Designing a minibinder against CheZ

The target is the protein phosphatase CheZ from Pseudomonadota, which acts in bacterial chemotaxis.

Target sequence, possibly a single domain: MLRDSLRELGLDQAIAEAAEAIPDARDRLDYVVQMTAQAAERALNSVEASQPHQDEMEKGAKALTKRWDEWFENPIELADARELVTDTRKFLGDVPGHTSFTNAQLLDIMMAQDFQDLTRSGYQAHDGCDPGD

Starting binder, 73 residues: EDEEDIDEEAEELKEAFQEVRKIISEINKSGPEDTAEKLLHLIIMINELIKEVRKIFHKIAFKARFKRRRRKS

Predicted complex (target, then binder):
């Protein structure tokens, strides 16, 4: 049968020719793997860069919450109450900087994931064929 | 699946960041007549925002460490 002849005579050669004809495909595989690892490193770096901003907001929020709880339980003098309000307004004024930085890092992570997903999809679509032209 | 959840959560966080920023701007423009309860409520909202940010970052970091370790082996 013609198919059997192709398997006996040509299959070993077709595999060898495909292996030798794939240097560009191997390079593209290596590129995709490297880009995936780079995107993961960028995501970890963005998370790590953002954590001090969450820590700073939490520290301020906890400290102010404690001071407000103490005020509600045992009202402090007017001057101290004005200081508490002033400190609270200052903290709230700092929050937009923290959230803006965090949002920028989150967007960077999402854009890195979109590039990674496109690269993997392109590799899978390219895997079986010479691109032709 | 997991990446689609992260994308949706990230968009929700973006909207929450914008809303918190808007409320802070409105309170700071209102002057000193704002009540103590409004200021405390905003602090509580910020605590909830921090919790949501940490949840999404935990998911992102977990997936990223897994992807990075697979490359090294």
């Amino acid at each position: 049968m013609l198919r059997d002849s192709l398997r006996e005579l040509g299959l070993d050669q077709a595999i060898a020719e495909a292996a030798e004809a794939i240097p560009d495909a191997r390079d593209r595989l290596d590129y995709v793997v490297q880009m995936t690892a780079q995107a993961a490193e960028r995501a970890l770096n963005s998370v790590e860069a953002s954590q001090p901003h969450q820590d700073e907001m939490e520290k301020g929020a906890k400290a102010l919450t404690k001071r407000w709880d103490e005020w509600f339980e045992n009202p402090i003098e007017l001057a101290d109450a004005r200081e508490l309000v002033t400190d609270t307004r200052k903290f709230l004024g700092d929050v937009p900087g923290h959230t803006s930085f965090t949002n920028a890092q989150l967007l960077d992570i999402m854009m890195a994931q979109d590039f990674q997903d496109l690269t993997r999809s392109g590799y899978q679509a390219h895997d079986g064929c010479d691109p032709g032209d | 699946e997991d990446e689609e959840d992260i994308d949706e959560e990230a968009e929700e966080l973006k909207e929450a960041f914008q809303e918190v920023r808007k409320i802070i701007s409105e309170i700071n423009k209102s002057g000193p007549e704002d009540t103590a309860e409004k200021l405390l409520h905003l602090i509580i909202m910020i605590n909830e925002l921090i919790k949501e940010v940490r949840k999404i970052f935990h998911k992102i970091a977990f997936k990223a460490r897994f992807k990075r370790r697979r490359r090294k082996s």

The site is a long, mostly helical surface spanning target V33 to F72 and V85 to M110. It mixes nonpolar side chains with charged ones such as target E41, D55, E58 and R89, and the binder lays two helices along it.

All structures and changes in binding described here come from computation, and none has been observed experimentally. Each trial makes substitutions in the reference, the best binder so far. Residues belong to the binder unless labelled as the target's.

1. What do D7N, I46V and A61R do to the starting design? Prediction: Binding is about the same, and the reference stays. N7 removes a negative charge near target D114 but loosens contact with target M110. In helix 2, V46 adds target M57 to its neighbors, and R61 forms a salt bridge with target E48. These gains and losses may cancel.

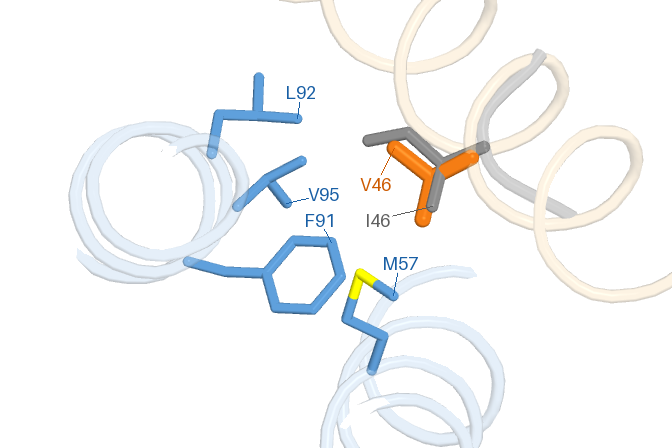
I46V beside target M57, F91 and V95, with the old side chain gray, the new one orange and target residues blue. The close-ups each come from a single predicted structure, whose polar contacts are dashed; only those that persist from model to model count as bonds in the text.

2. How does the design fare with L39M and N47L, both in helix 2? Prediction: It is predicted to bind better and becomes the reference. N47 only grazes the target, whereas L47 rests against target E58 and A61. The flexible M39 keeps target V85 and T88 while exchanging target W68 for R89 and L92. Added nonpolar contact plausibly helps, though neither substitution is tested alone.

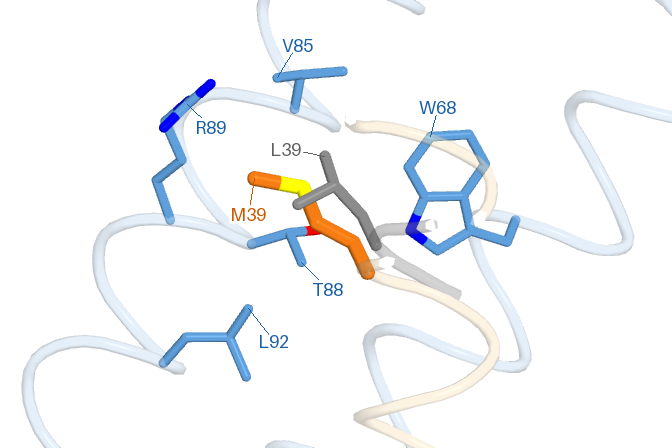
L39M among target W68, V85, T88, R89 and L92.

3. What follows from R21W, V53Q and A64W? Prediction: Computed affinity is far lower, so the set is dropped. W21 trades a hydrogen bond to target S100 for one to target T99, and Q53 bonds to target Q54 and T102. W64 extends beyond alanine's partners, target A40 and L44, to target Q113 and Q116. Yet L13 loses target L106, and F17 loses target T102 and N103, suggesting that the added bulk displaces helix 1.

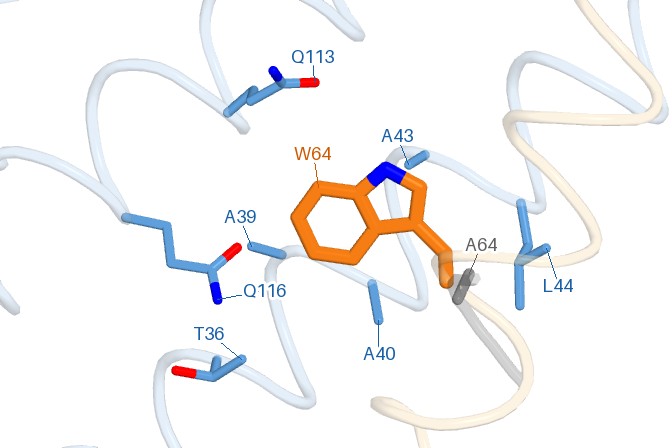
A64W with target A40, A43, L44, Q113 and Q116.

4. How do L13M, I27T and F57L compare with the reference? Prediction: The variant is far inferior by the score and is discarded. M13 still meets target L106, but T27 gives up isoleucine's faint contact with target R89 and L92. The smaller L57 retains target V47 and S50 while losing target T102 and L106. Nearby, F17, V53 and I56 also shed contacts, but the cost cannot be assigned to one substitution.

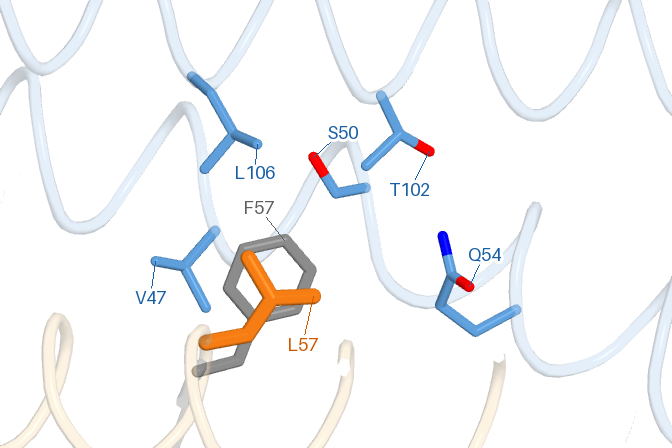
F57L near target V47, S50, T102 and L106.

5. What happens with N28W in helix 1 and K67S in helix 2? Prediction: The pair is predicted to impair binding and is not kept. W28 lies against target R89, which asparagine only brushes, while the short S67 largely loses lysine's contact with target T36. M39 also leaves target V85, and F57 leaves target T102. The new aromatic contact apparently does not make up for these losses.

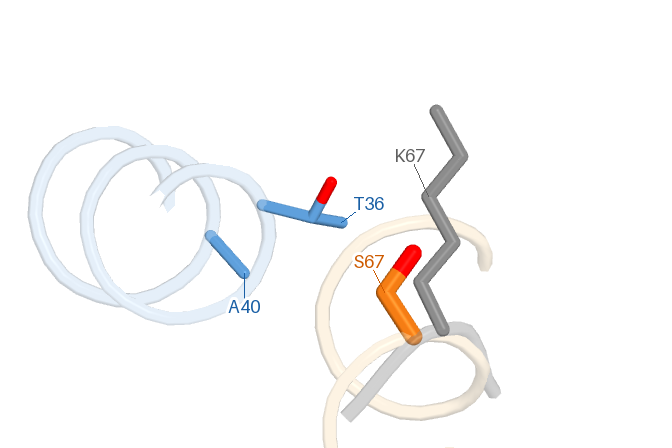
K67S beside target T36 and A40.

6. What is the effect of I46R with L47V? Prediction: The design is predicted to bind far worse, and the reference stands. Beforehand, I46 touches target V95, and L47 touches target E58 and A61. The variant cannot be placed reliably, so its contacts are unknown. A charge forced into a nonpolar patch is a plausible cause, though shortening residue 47 may contribute.

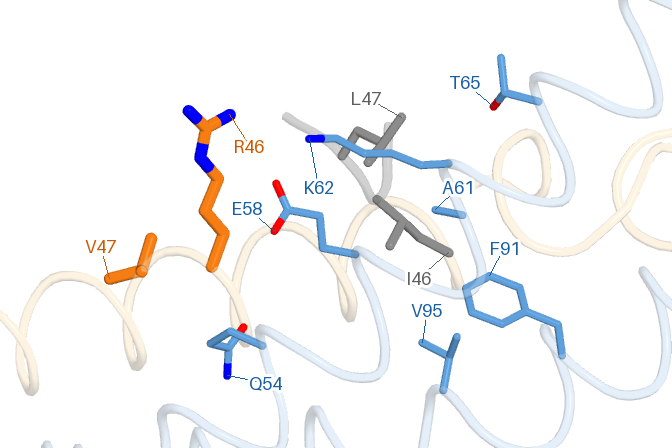
I46R and L47V laid onto the earlier design's pose, near target E58, A61, F91 and V95.

7. Where do I43L, I56L and F57L leave the design? Prediction: Modelled affinity is higher, and this variant becomes the reference. L43 keeps target A61 and L64 and exchanges target T88 for the aromatic F91, while L56 stays on target L106. M39 gains target W68, and L40 gains target T65, so helix 2 may sit more snugly. L57 loses the same contacts as in trial 4, which suggests that F57L does not by itself explain that result.

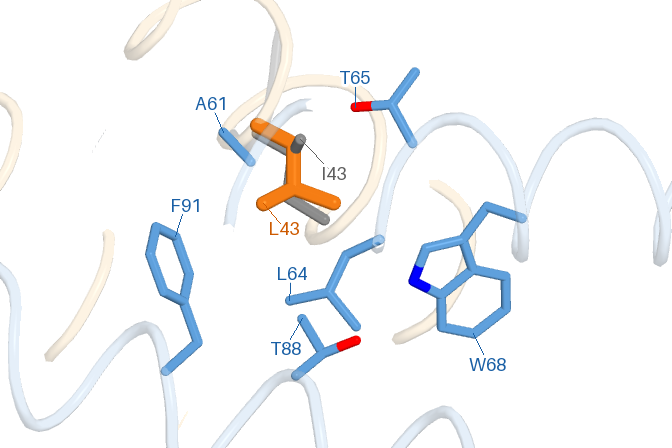
I43L among target A61, L64, T88 and F91.

8. What comes of E4K, R68M and R71I, near the binder's ends? Prediction: Binding is essentially unchanged, so none is adopted. Loop residue 4 has no stable contact in either form. M68 gives up target L44 and a salt bridge with target E41 to touch target A40, while I71 adds target T36. That salt bridge appears replaceable.

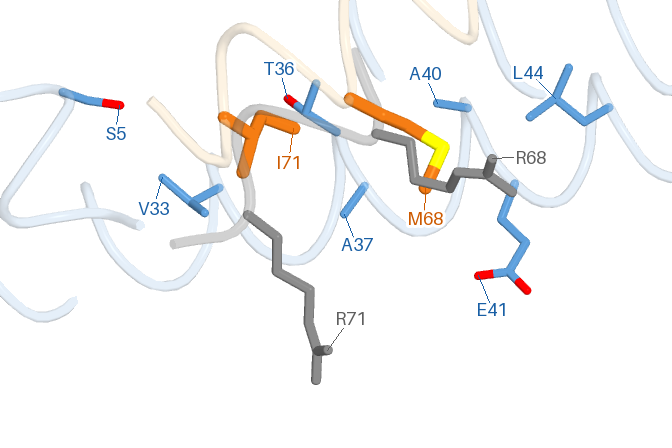
R71I and R68M with target T36, A37, A40, E41 and L44.

9. How does the design respond to A10I and R21E in helix 1? Prediction: It is about level by the score, and the reference holds. The larger I10 reaches target L106 and M110, which the reference's alanine does not steadily touch. E21 replaces a hydrogen bond to target S100 with one to target T99 and meets target P96. The extra contacts bring no evident advantage.

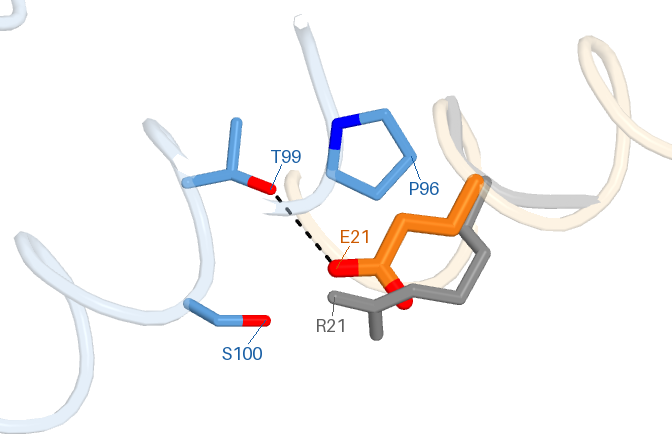
R21E beside target P96, T99 and S100.

10. What do E3D, E11L and K14Q change? Prediction: Expected affinity is similar, and the reference is retained. Residues 3 and 11 have no lasting contact with the target before or after. Q14 leans on target N103 just as lysine does, so this contact seems not to need a charge.

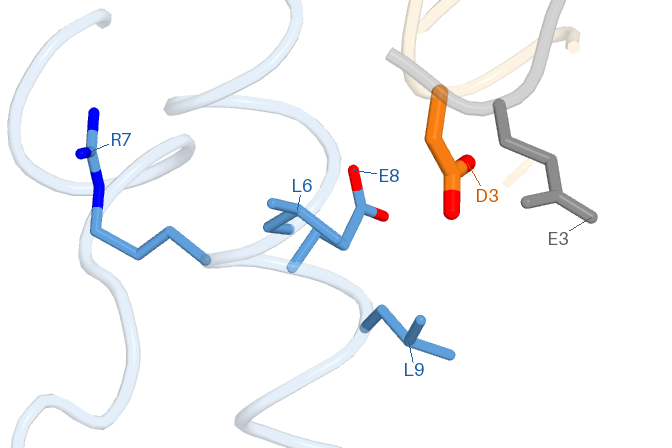
E3D with target L6, R7, E8 and L9.

11. What if E3D comes with D5H and R71F? Prediction: The variant is predicted to bind about as well and is set aside. D3 only skims target Q113, and residue 5 stays unengaged. F71 lies on target V33 and T36, where arginine meets target A37, apparently an even exchange at the end of helix 2.

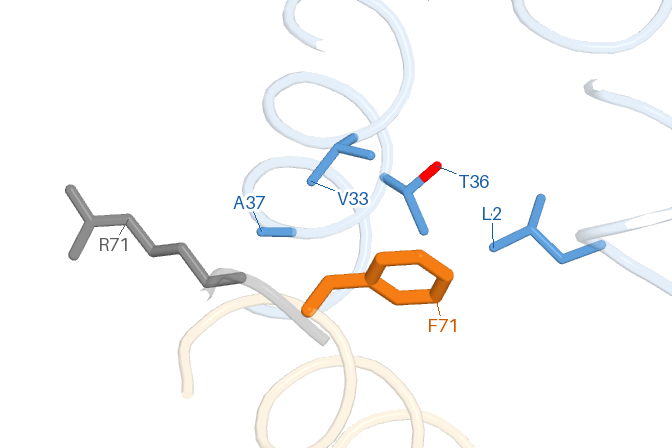
R71F near target V33, T36 and A37.

12. How do D7N and A61R fare on the current reference? Prediction: They leave computed binding about the same and are not carried forward. N7 swaps a salt bridge with target R120 for contact with target M110. R61 keeps alanine's partner, target V47, and adds target L44, but the salt bridge it forms in trial 1 is absent.

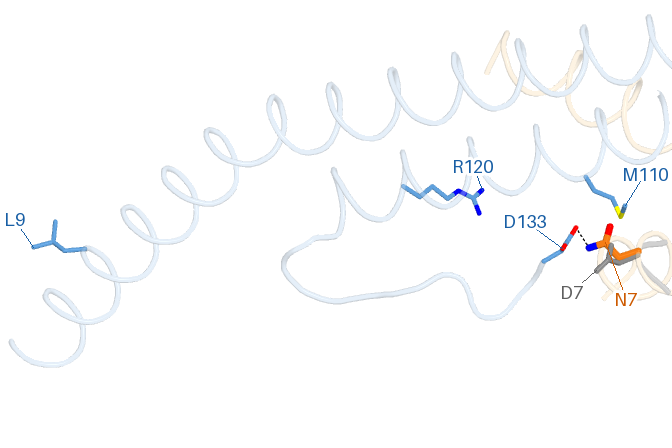
D7N with target M110 and R120.

13. What results from D5E, A36V and K63V? Prediction: The variant is inferior by the score and is dropped. Residues 5 and 63 make no stable contact in either form, and V36 touches target W68 as alanine does. M39 gains target L92, but L40 loses target T65, and the I27 backbone loses its hydrogen bond to target R89. The branched valine may nudge this end of the binder, although its effect is not isolated.

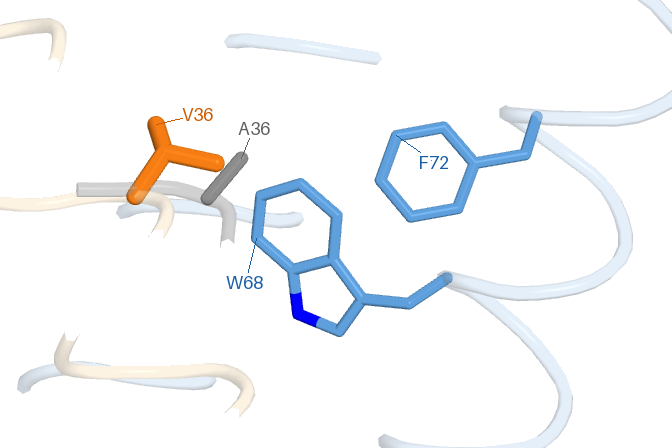
A36V beside target W68 and F72.

14. What do L43R, R54H and A61L do in helix 2? Prediction: They are predicted to impair binding greatly, and the reference stays. In the reference, L43 sits against target A61, L64 and F91, R54 pairs with target D55 and E58, and binder A61 touches target V47. The variant has no dependable modelled position. Burying a charge at 43 and weakening the charge pairing at 54 are both plausible causes.

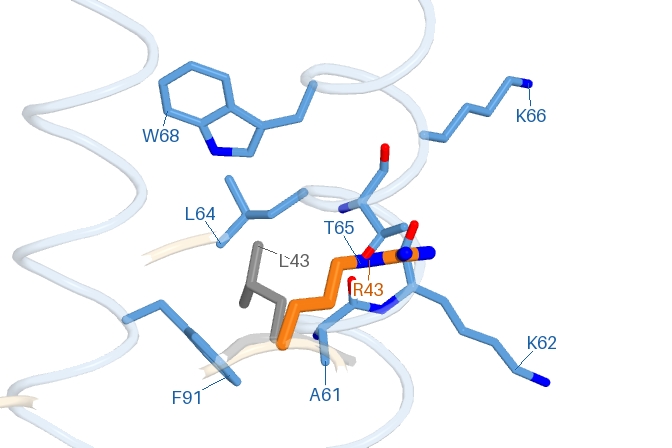
L43R laid onto the earlier design's pose, near target A61, L64, W68 and F91.

15. How does R21E perform alongside R71A? Prediction: Modelled affinity hardly moves, so neither is kept. E21 loses the hydrogen bond to target S100 and touches target P96, while A71 still reaches target A37. Neither arginine seems essential.

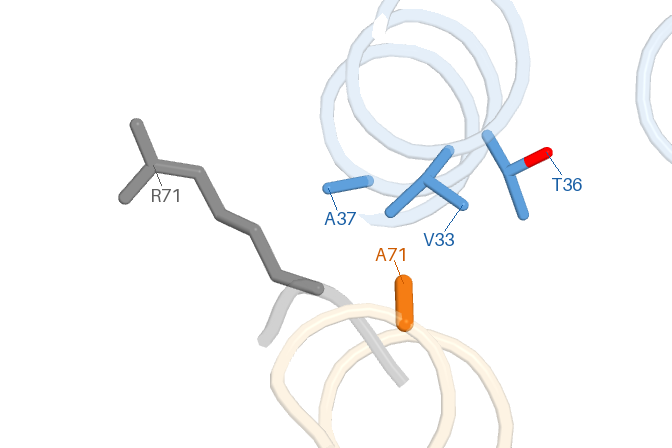
R71A with target V33, T36 and A37, the old binder laid onto the new pose.

16. And how does R21E perform alongside I24V? Prediction: This pair is predicted to bind worse and is discarded. E21 hydrogen-bonds to target T99 as well as S100, but the shorter V24 keeps target L92 while losing target V95 and P96. L40 also leaves target T65. Since R21E is tolerated in trials 9 and 15, the lost reach at 24 is the likelier cause.

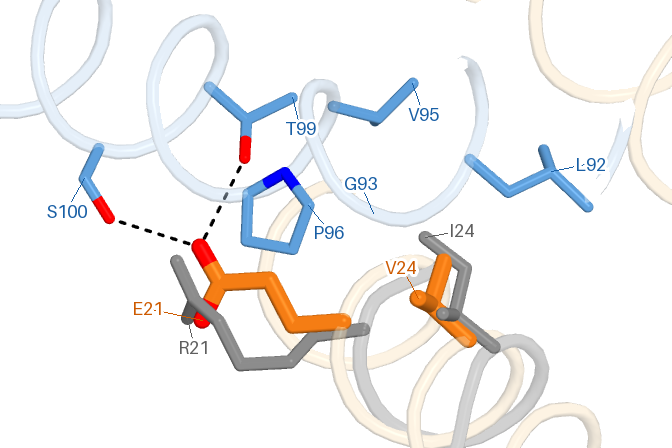
I24V and R21E among target L92, V95, P96, T99 and S100.

17. What is the outcome of E3Q, F17Y and L47A? Prediction: Computed affinity is much lower, leaving the reference in place. Q3 gains a hydrogen bond to target Q113, and Y17 keeps phenylalanine's partners. A47, however, loses leucine's contacts with target E58, A61 and K62, and the hydrogen bonds from I27 and N28 to target R89 disappear. A need for leucine at 47 would fit trials 2 and 6, though tyrosine's hydroxyl could also interfere.

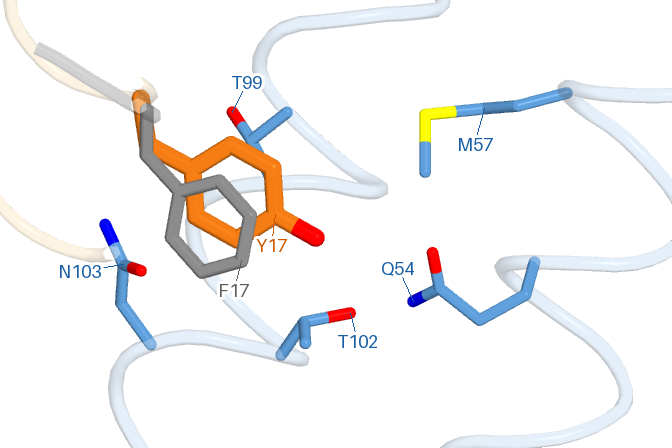
F17Y beside target T99, T102 and N103.

18. What happens with F17L, T35Y and A64Y? Prediction: By the score, the variant is far inferior, and it is not adopted. L17 retains target T99, T102 and N103, Y35 draws closer to target R89, and Y64 adds target A43, Q113 and Q116. Meanwhile I24 loses target L92, and the hydrogen bonds to target R89 break. As in trial 3, a large ring at 64 accompanies losses along helix 1, hinting at a shifted fit.

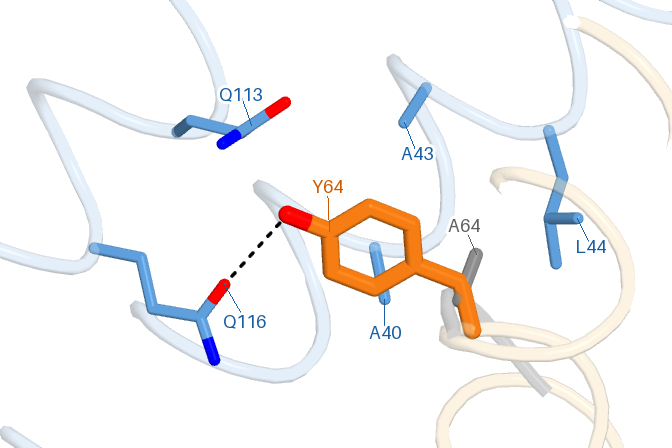
A64Y with target A40, A43, L44, Q113 and Q116.

The best design overall comes from trial 7 and carries L39M, I43L, N47L, I56L and F57L. It is predicted to bind far better than the start, and its interface is modelled with confidence.

Final sequence: EDEEDIDEEAEELKEAFQEVRKIISEINKSGPEDTAEKMLHLLIMILELIKEVRKLLHKIAFKARFKRRRRKS

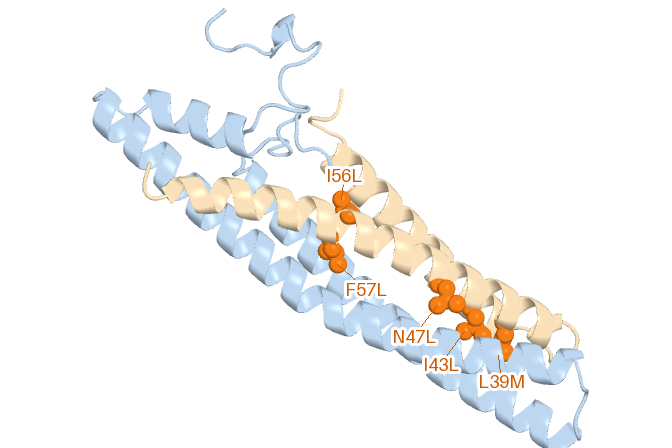
The final complex, with the target pale blue, the binder pale orange and side chains that differ from the start as orange spheres.

The predictions favor a stripe of medium-sized nonpolar side chains on helix 2. M39 lies against target W68, V85 and T88, L43 against target L64 and F91, I46 against target V95, and L47 against target E58, A61 and K62. L56 and L57 extend the stripe to target L106 and V47. On helix 1, the favored design keeps F17 over target T99, T102 and N103, and an isoleucine at 24 that reaches target V95 and P96. Its polar links include R54 with target D55 and E58, and N28 and the I27 backbone with target R89.

Because substitutions come in groups, the cautions are inferences. The predictions disfavor arginine at 43 or 46, shorter side chains at 24 or 47, large rings at 64 and possibly extra bulk at 36. Positions 3, 4, 7, 10, 11, 14, 68 and 71 tolerate some change without gain. Above all, the predictions favor keeping both helices seated over adding contacts at the edges.